User: The target is the head-tail adaptor protein from Burkholderiales.

Target sequence: MMRSGDFNRRITIQVKQAGQDDLGQPLTSWVDVAAGVPAYLLASTGREYVNSGEEISKAQVSMRIRWRTDVTAAMRVLYDGGIFNIEAVLPDYAGRRYVDLACSVGANHG

Starting nanobody, numbered sequentially along the chain: QVQLQESGGGLVQAGGSLRLSCAASGSNVKDYAMGWYRQAPGKQREFVAISVSTIEKYAGSVKGRFTISRDNAKNTVYLQMNSLEPEDTAVYYCNVNNRRNDYWGQGTQVTVSA

The two are predicted to dock like this:
């Protein structure tokens, strides 16, 4: 079991908002769902996740946060200047102590 | 695939209220972001409100007057529009999205007369 002190990183969780800029061009902006969330970052084995539609993405890092039910794979994570796409949300149902976010790095192109 | 059907638009006098509905079919959208956008003639489409999980956010111009809600059992998102003003006149579009796909409805006209 991981200890409380292992949650020593801070992440921001965001959701996409569609829109247009002042020039009428399509604009995607990302709004905060939660900021400063304590997280434990774990290396991942690159497990593949198939998203609805077509994309195959590999998780490159797992981010463990305290138990909560409001995070979905429609969201992304900002951490240390980088963008991490949530490919899967993996709750600890047995213990209800944490949720693991299986994330890809740089796959934000898709 | 997700298909969206908006309803509830119409003509209303200033100060009045309307409730828009957007029913999704084809897939469960419980974990998707659902929102409302609007476009007046000759203007760009603008954000109105978004609901994702337990989180709701609003454009500043509608905050306090509009309320987004969702009924996951009916796979439906709602927009309650109160204290309507002529400037709220627009086609209102429902949007459902994940990071890779956006789904849009055909829109419903809301017209607010002075």
């Amino acid at each position: 079991m991981m200890r409380s002190g292992d949650f020593n990183r801070r992440i921001t969780i965001q959701v996409k908002q569609a829109g247009q800029d002042d020039l009428g061009q399509p604009l995607t902006s990302w709004v905060d769902v939660a900021a400063g969330v304590p997280a434990y970052l774990l290396a991942s084995t690159g497990r593949e996740y198939v998203n609805s539609g077509e994309e195959i993405s590999k998780a490159q890092v797992s981010m463990r946060i305290r138990w909560r039910t409001d995070v979905t794979a429609a969201m992304r994570v900002l951490y240390d200047g980088g963008i991490f796409n949530i490919e899967a949300v993996l709750p600890d149902y047995a213990g209800r102590r944490y949720v693991d976010l299986a994330c890809s790095v740089g796959a934000n192109h898709g | 695939q997700v298909q969206l059907q908006e309803s509830g638009g119409g003509l209303v006098q200033a100060g009045g209220s309307l409730r828009l509905s957007c029913a999704a079919s084809g897939s469960n959208v419980k974990d998707y972001a659902m929102g409302w956008y609007r476009q007046a003639p000759g203007k760009q489409r603008e954000f109105v409100a978004i609901s994702v999980s337990t989180i709701e956010k609003y454009a500043g111009s509608v905050k306090g007057r509009f309320t987004i809600s969702r009924d996951n059992a009916k796979n439906t998102v709602y927009l309650q529009m109160n204290s309507l003003e002529p400037e709220d006149t627009a086609v209102y579009y429902c949007n459902v999205n994940n990071r890779r796909n956006d789904y849009w409805g055909q829109g419903t006209q809301v017209t607010v007369s002075a």

Reply: Every structure here is computed, and every verdict on binding comes from a prediction of the interface rather than a measurement.

User: What does N97D/D102F do to the starting design, our first reference?

Reply: The modelled interaction gets weaker. In the reference, CDR3's Asn97 rests against the target's Lys16, and Asp102 forms a salt bridge with that lysine. Phenylalanine cannot keep the bridge, but the variant has no reliable pose, so neither mutation can be singled out.

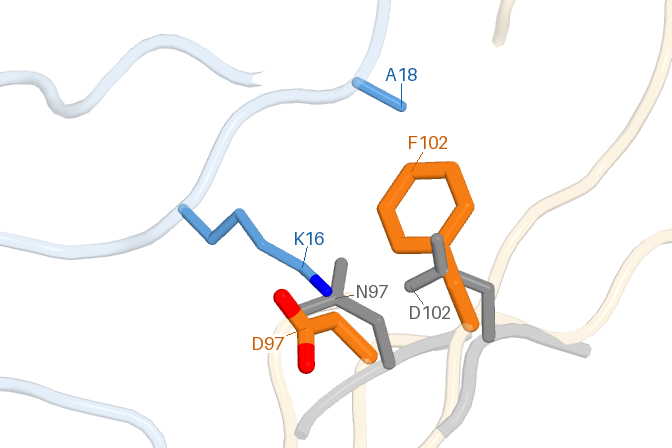
N97D/D102F laid onto the reference pose near target Lys16 and Ala18, with old side chains gray, new ones orange and target residues blue. Only one of the repeated predictions is pictured each time, with dashes for its possible hydrogen bonds; the text goes by what most predictions agree on, which may be fewer bonds.

User: What about S53A?

Reply: The prediction is essentially unchanged. Ser53 in CDR2 hydrogen-bonds to the backbone of target Asp70. Alanine gives up that bond but still lies against Asp70, suggesting the hydroxyl is dispensable.

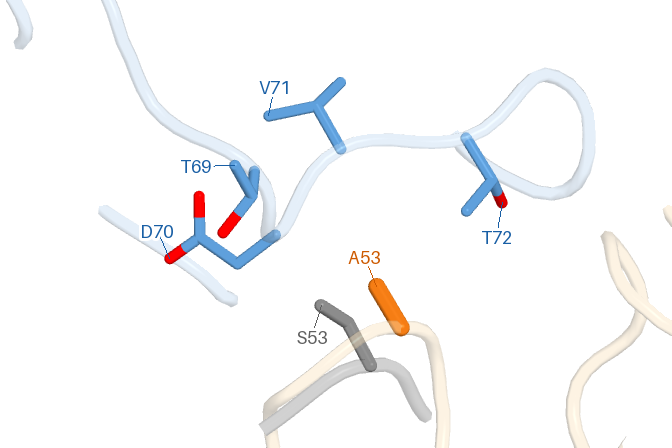
S53A beside target Thr69, Asp70 and Thr72.

User: How does N97F/N98S fare?

Reply: It comes out behind in the prediction. Both CDR3 asparagines meet target Lys16, Asn97 by packing and Asn98 through a backbone hydrogen bond. A bulky ring might disturb this close approach, but the variant's placement is too uncertain to tell.

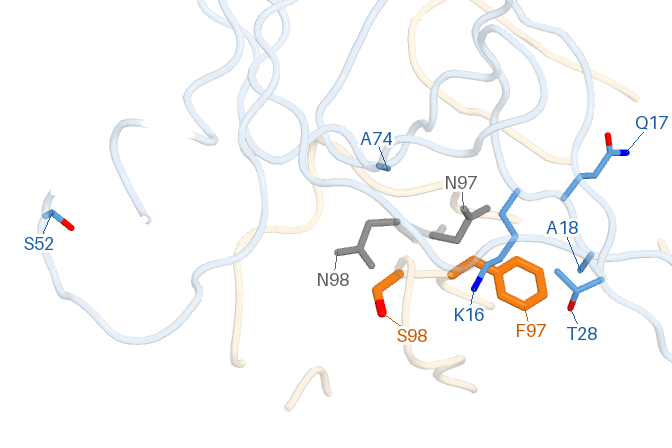
N97F/N98S near target Lys16, Gln17 and Ala18.

User: And D31N/A33W in CDR1?

Reply: The pair is computed to be unfavorable. The binder's Asp31 packs on target Thr72 and bonds to it through the backbone, while Ala33 just grazes target Val15. No dependable pose emerges. Tryptophan may be too large here, though its effect is not isolated.

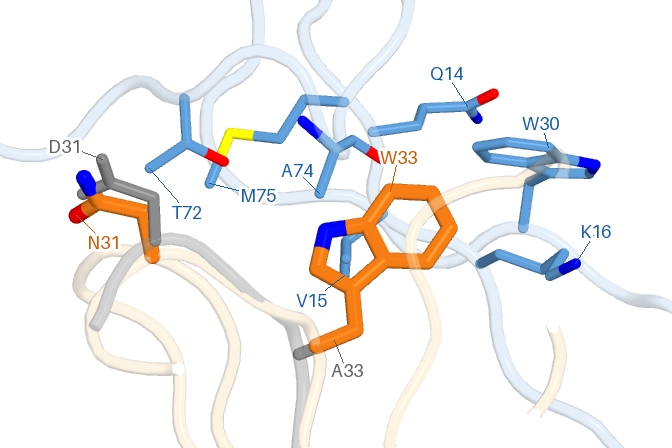
D31N/A33W laid onto the reference pose near target Val15 and Thr72.

User: What happens with K57W?

Reply: It is predicted to impair binding. Lys57 in CDR2 donates a hydrogen bond to the backbone of target Asp32, and the variant cannot be placed with confidence. A rigid ring is probably a poor substitute for that flexible, polar reach.

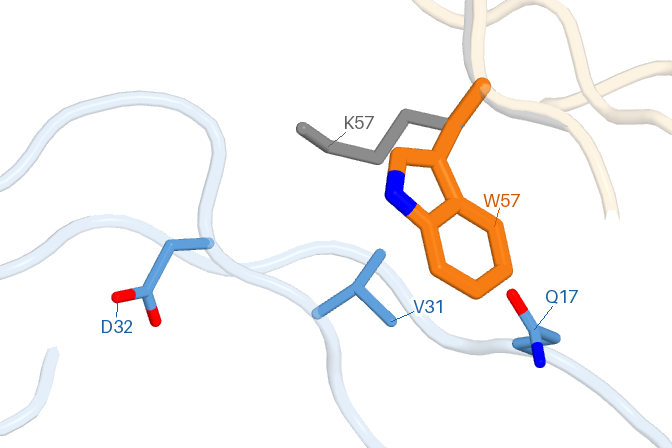
K57W laid onto the reference pose near target Gln17, Val31 and Asp32.

User: Take S53A/I55T next.

Reply: It scores level with the reference. Ala53 again keeps its contact with target Asp70 without the hydrogen bond. Ile55 in CDR2 packs against the target's Val33, whereas the smaller threonine only brushes that valine and Asp70. Isoleucine's contact seems to contribute little.

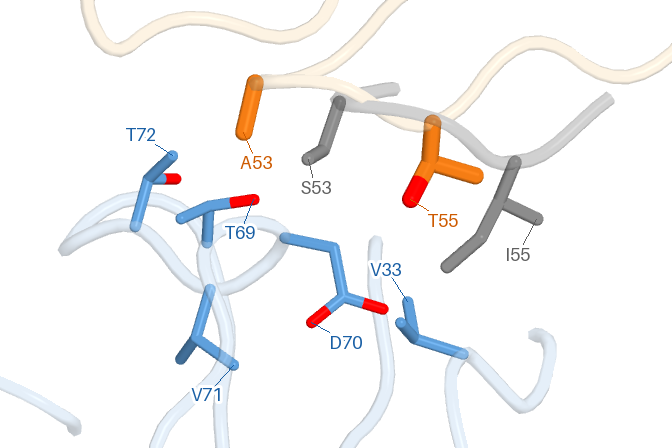
S53A/I55T near target Val33 and Asp70.

User: Does Y32Q matter?

Reply: It makes no real difference in the prediction. Tyr32 in CDR1 scarcely reaches target Ser52, and glutamine scarcely reaches target Ala74. This position appears to lie at the fringe of the interface.

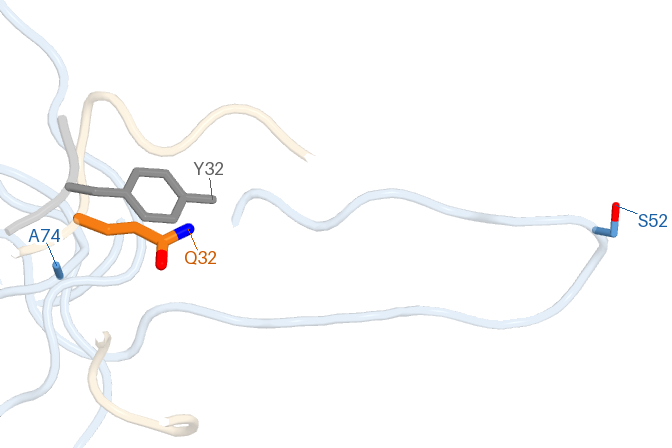
Y32Q near target Ser52 and Ala74.

User: What does A33V do?

Reply: The modelled interaction gets stronger, and this variant becomes the reference. Where alanine only grazed target Val15, valine packs against it. The added methyl groups probably fill a small hydrophobic gap between CDR1 and the target's strand. The binder's framework Gln44 also gains contact with target Asp22.

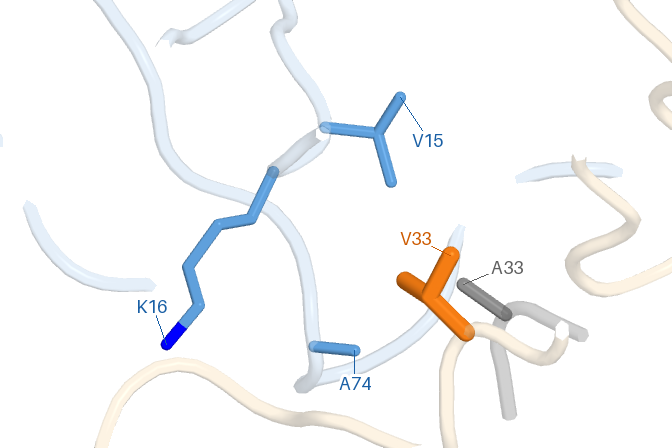
A33V near target Val15, Lys16 and Ala74.

User: With Val33 in the binder, what about R99A?

Reply: The computed result is about even. Arg99 in CDR3 lies against target Trp30, Ala74 and Asn85, hydrogen-bonds to the backbones of Ala73 and Ile86, and forms a salt bridge with Glu87. Alanine retains only faint touches. The contacts don't explain why losing so much costs so little.

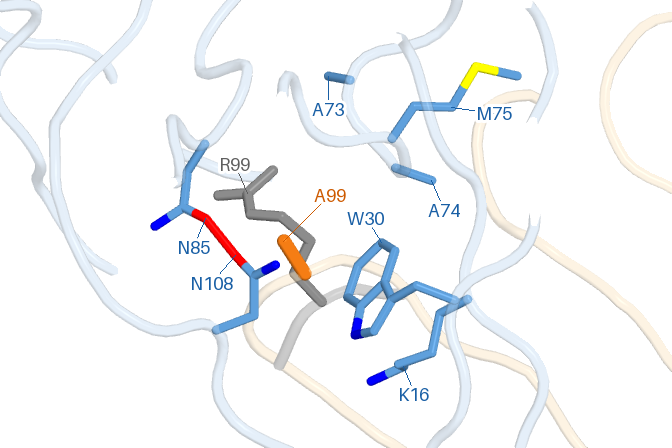
R99A near target Trp30, Ala74 and Asn85.

User: And its neighbor, R100K?

Reply: Predicted binding holds steady. In the current reference, the binder's Arg100 forms a salt bridge with target Glu87; lysine pairs with target Glu55 instead. Either positive side chain apparently finds an acidic partner.

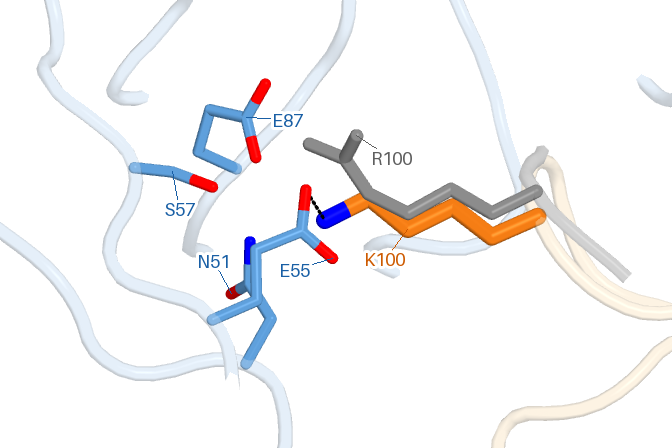
R100K with target Glu55 and Glu87.

User: How does I55W compare?

Reply: It comes out ahead in the prediction and is carried forward as the reference. The binder's Ile55 touches target Val33 and Asp70, while tryptophan spans target Val33 and Val15. Its broad ring plausibly covers this hydrophobic patch better. Elsewhere, the binder's Lys57 moves its hydrogen bond from the Asp32 backbone to target Gln17, and Asn97 gains one to the target's Lys16 backbone.

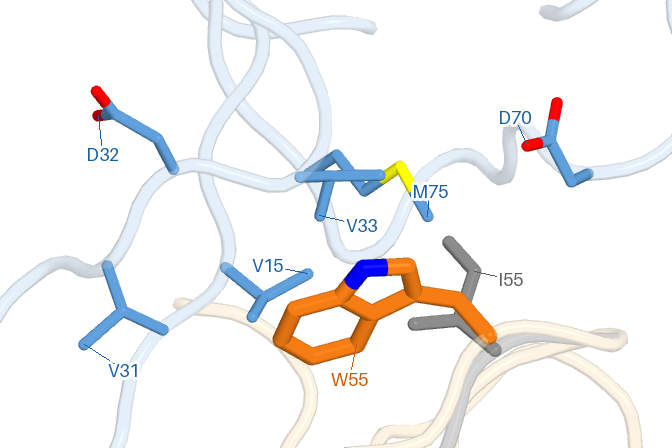
I55W near target Val15, Val31, Val33 and Asp70.

User: What does N97R bring?

Reply: It scores far below the reference. Arginine keeps the asparagine's packing and hydrogen bond with target Lys16, and even reaches Gln17. However, the binder's Asp31 stops packing on target Thr72, and Arg99 on target Trp30 and Ala74. A long, positive side chain beside Lys16 may unsettle the loops through crowding or repulsion.

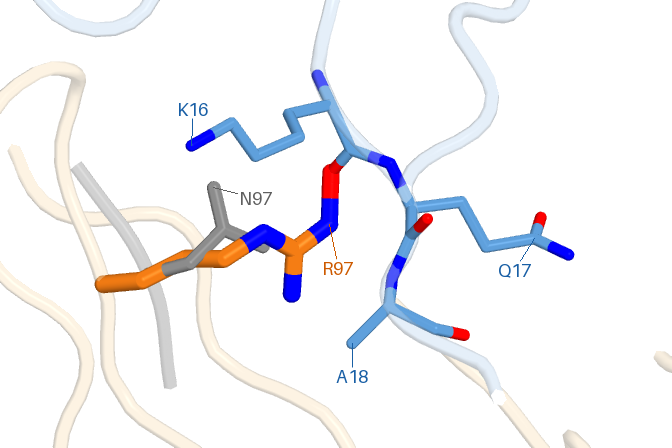
N97R beside target Lys16, Gln17 and Ala18.

User: What about V33I in the binder?

Reply: The modelled interaction weakens. Isoleucine still meets target Val15 and adds Lys16 and Ala74, but the binder's Asn97 loses its bond to the Lys16 backbone as Asn98 gains one, and Arg99 leaves Ala74. The extra carbon may nudge CDR3 aside, so touching more residues need not help.

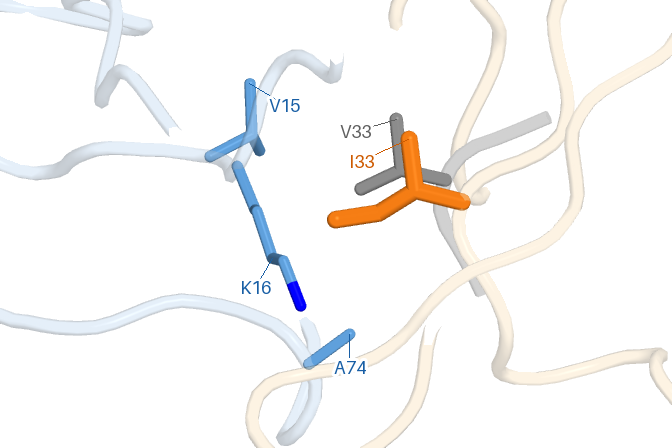
V33I near target Val15, Lys16 and Ala74.

User: And V33G?

Reply: It is computed to be strongly unfavorable, and the binder has no trustworthy pose. Glycine has no side chain to set against target Val15, and its flexibility may also loosen CDR1.

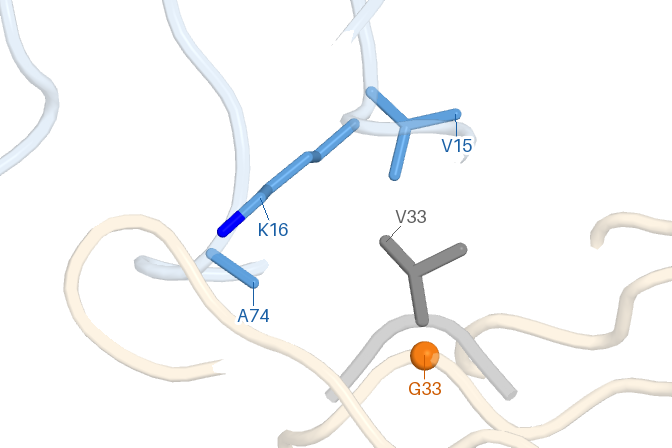
V33G near target Val15, Lys16 and Ala74.

User: How about V33L?

Reply: Leucine falls far behind in the prediction, with no well-defined placement. It is hydrophobic like valine, but longer and branched farther from the backbone. Together, these variants suggest a tight space at target Val15, where shape matters as much as hydrophobicity.

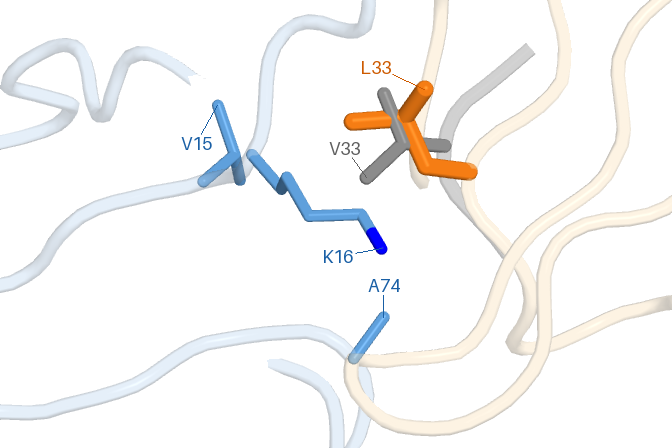
V33L near target Val15, Lys16 and Ala74.

User: What does Y32W/R99K do?

Reply: It is predicted to improve binding and becomes the reference. The binder's Trp32, like the tyrosine, only skims target Ala74. Lys99 keeps the contacts with target Trp30 and Asn85 and the bonds to the Ala73 and Ile86 backbones, but drops Ala74 and the Glu87 salt bridge.

Nearby, the binder's Val52 regains target Val15, while Asn98 packs on Ala74 and takes over from Asn97 in bonding to Lys16. Asp102 loses its bridge to that lysine. The gain may come from this resettling, and neither mutation can be credited alone.

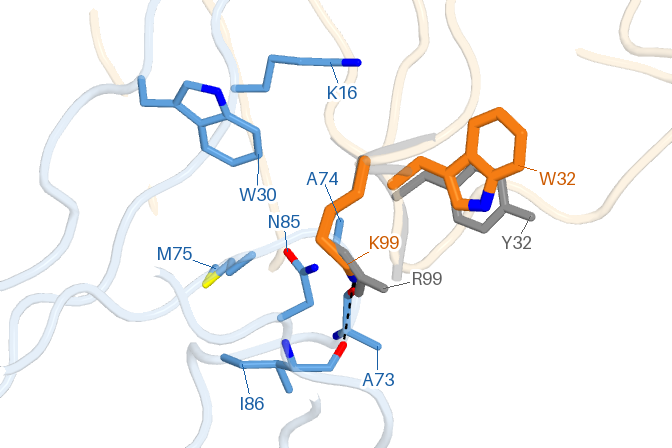
Y32W/R99K near target Trp30, Ala73, Ala74, Asn85 and Ile86.

User: And S53A/E56K?

Reply: This step ties with the reference in the prediction, so it is not kept. Ala53 stays against target Asp70 but loses serine's hydrogen bond, now to the Thr69 backbone. The binder's Thr54 bonds to Thr69 instead, perhaps compensating. CDR2 position 56 makes no lasting target contact with either charge.

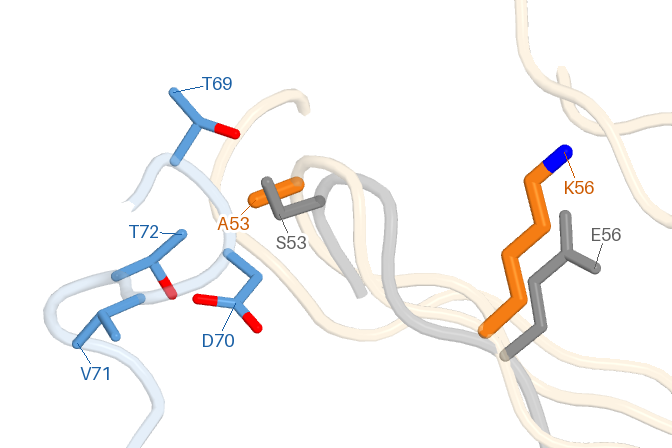
S53A/E56K near target Thr69, Asp70 and Thr72.

User: Which design is best overall?

Reply: The one carrying Y32W/A33V/I55W/R99K. It scores far above the start, although its predicted interface is only moderately confident.

Its sequence: QVQLQESGGGLVQAGGSLRLSCAASGSNVKDWVMGWYRQAPGKQREFVAISVSTWEKYAGSVKGRFTISRDNAKNTVYLQMNSLEPEDTAVYYCNVNNKRNDYWGQGTQVTVSA

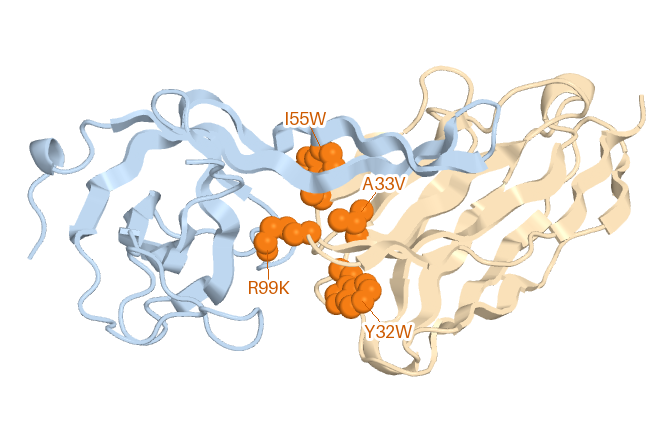
The whole final complex, with the target pale blue, the binder pale orange and side chains that differ from the start as orange spheres.

User: What does this target want from a binder?

Reply: The predictions favor well-fitted hydrophobic cover around target Val15. That means a compact valine at binder position 33 and a broad tryptophan at 55, which also reaches target Val31 and Val33. The binder's Val52 joins them against Val15 and Met75.

Along the target's strand, the favored design keeps small, polar Asn97 and Asn98 at Lys16, Lys57 bonded to Gln17, and framework Tyr37, Phe47 and Trp104 against Gln17 to Gly19. Its Asp31 holds target Thr72. Lys99, favored together with Trp32, reaches target Trp30 and nearby backbone, though alanine at 99 is tolerated in an earlier design. Position 100 accepts either arginine or lysine near the target's glutamates, and positions 32, 53 and 56 appear permissive.

The predictions argue against glycine or anything larger than valine at binder position 33, tryptophan at 57 and arginine at 97. Aspartate and phenylalanine at 97 are also suspect, though each appears only alongside a second mutation.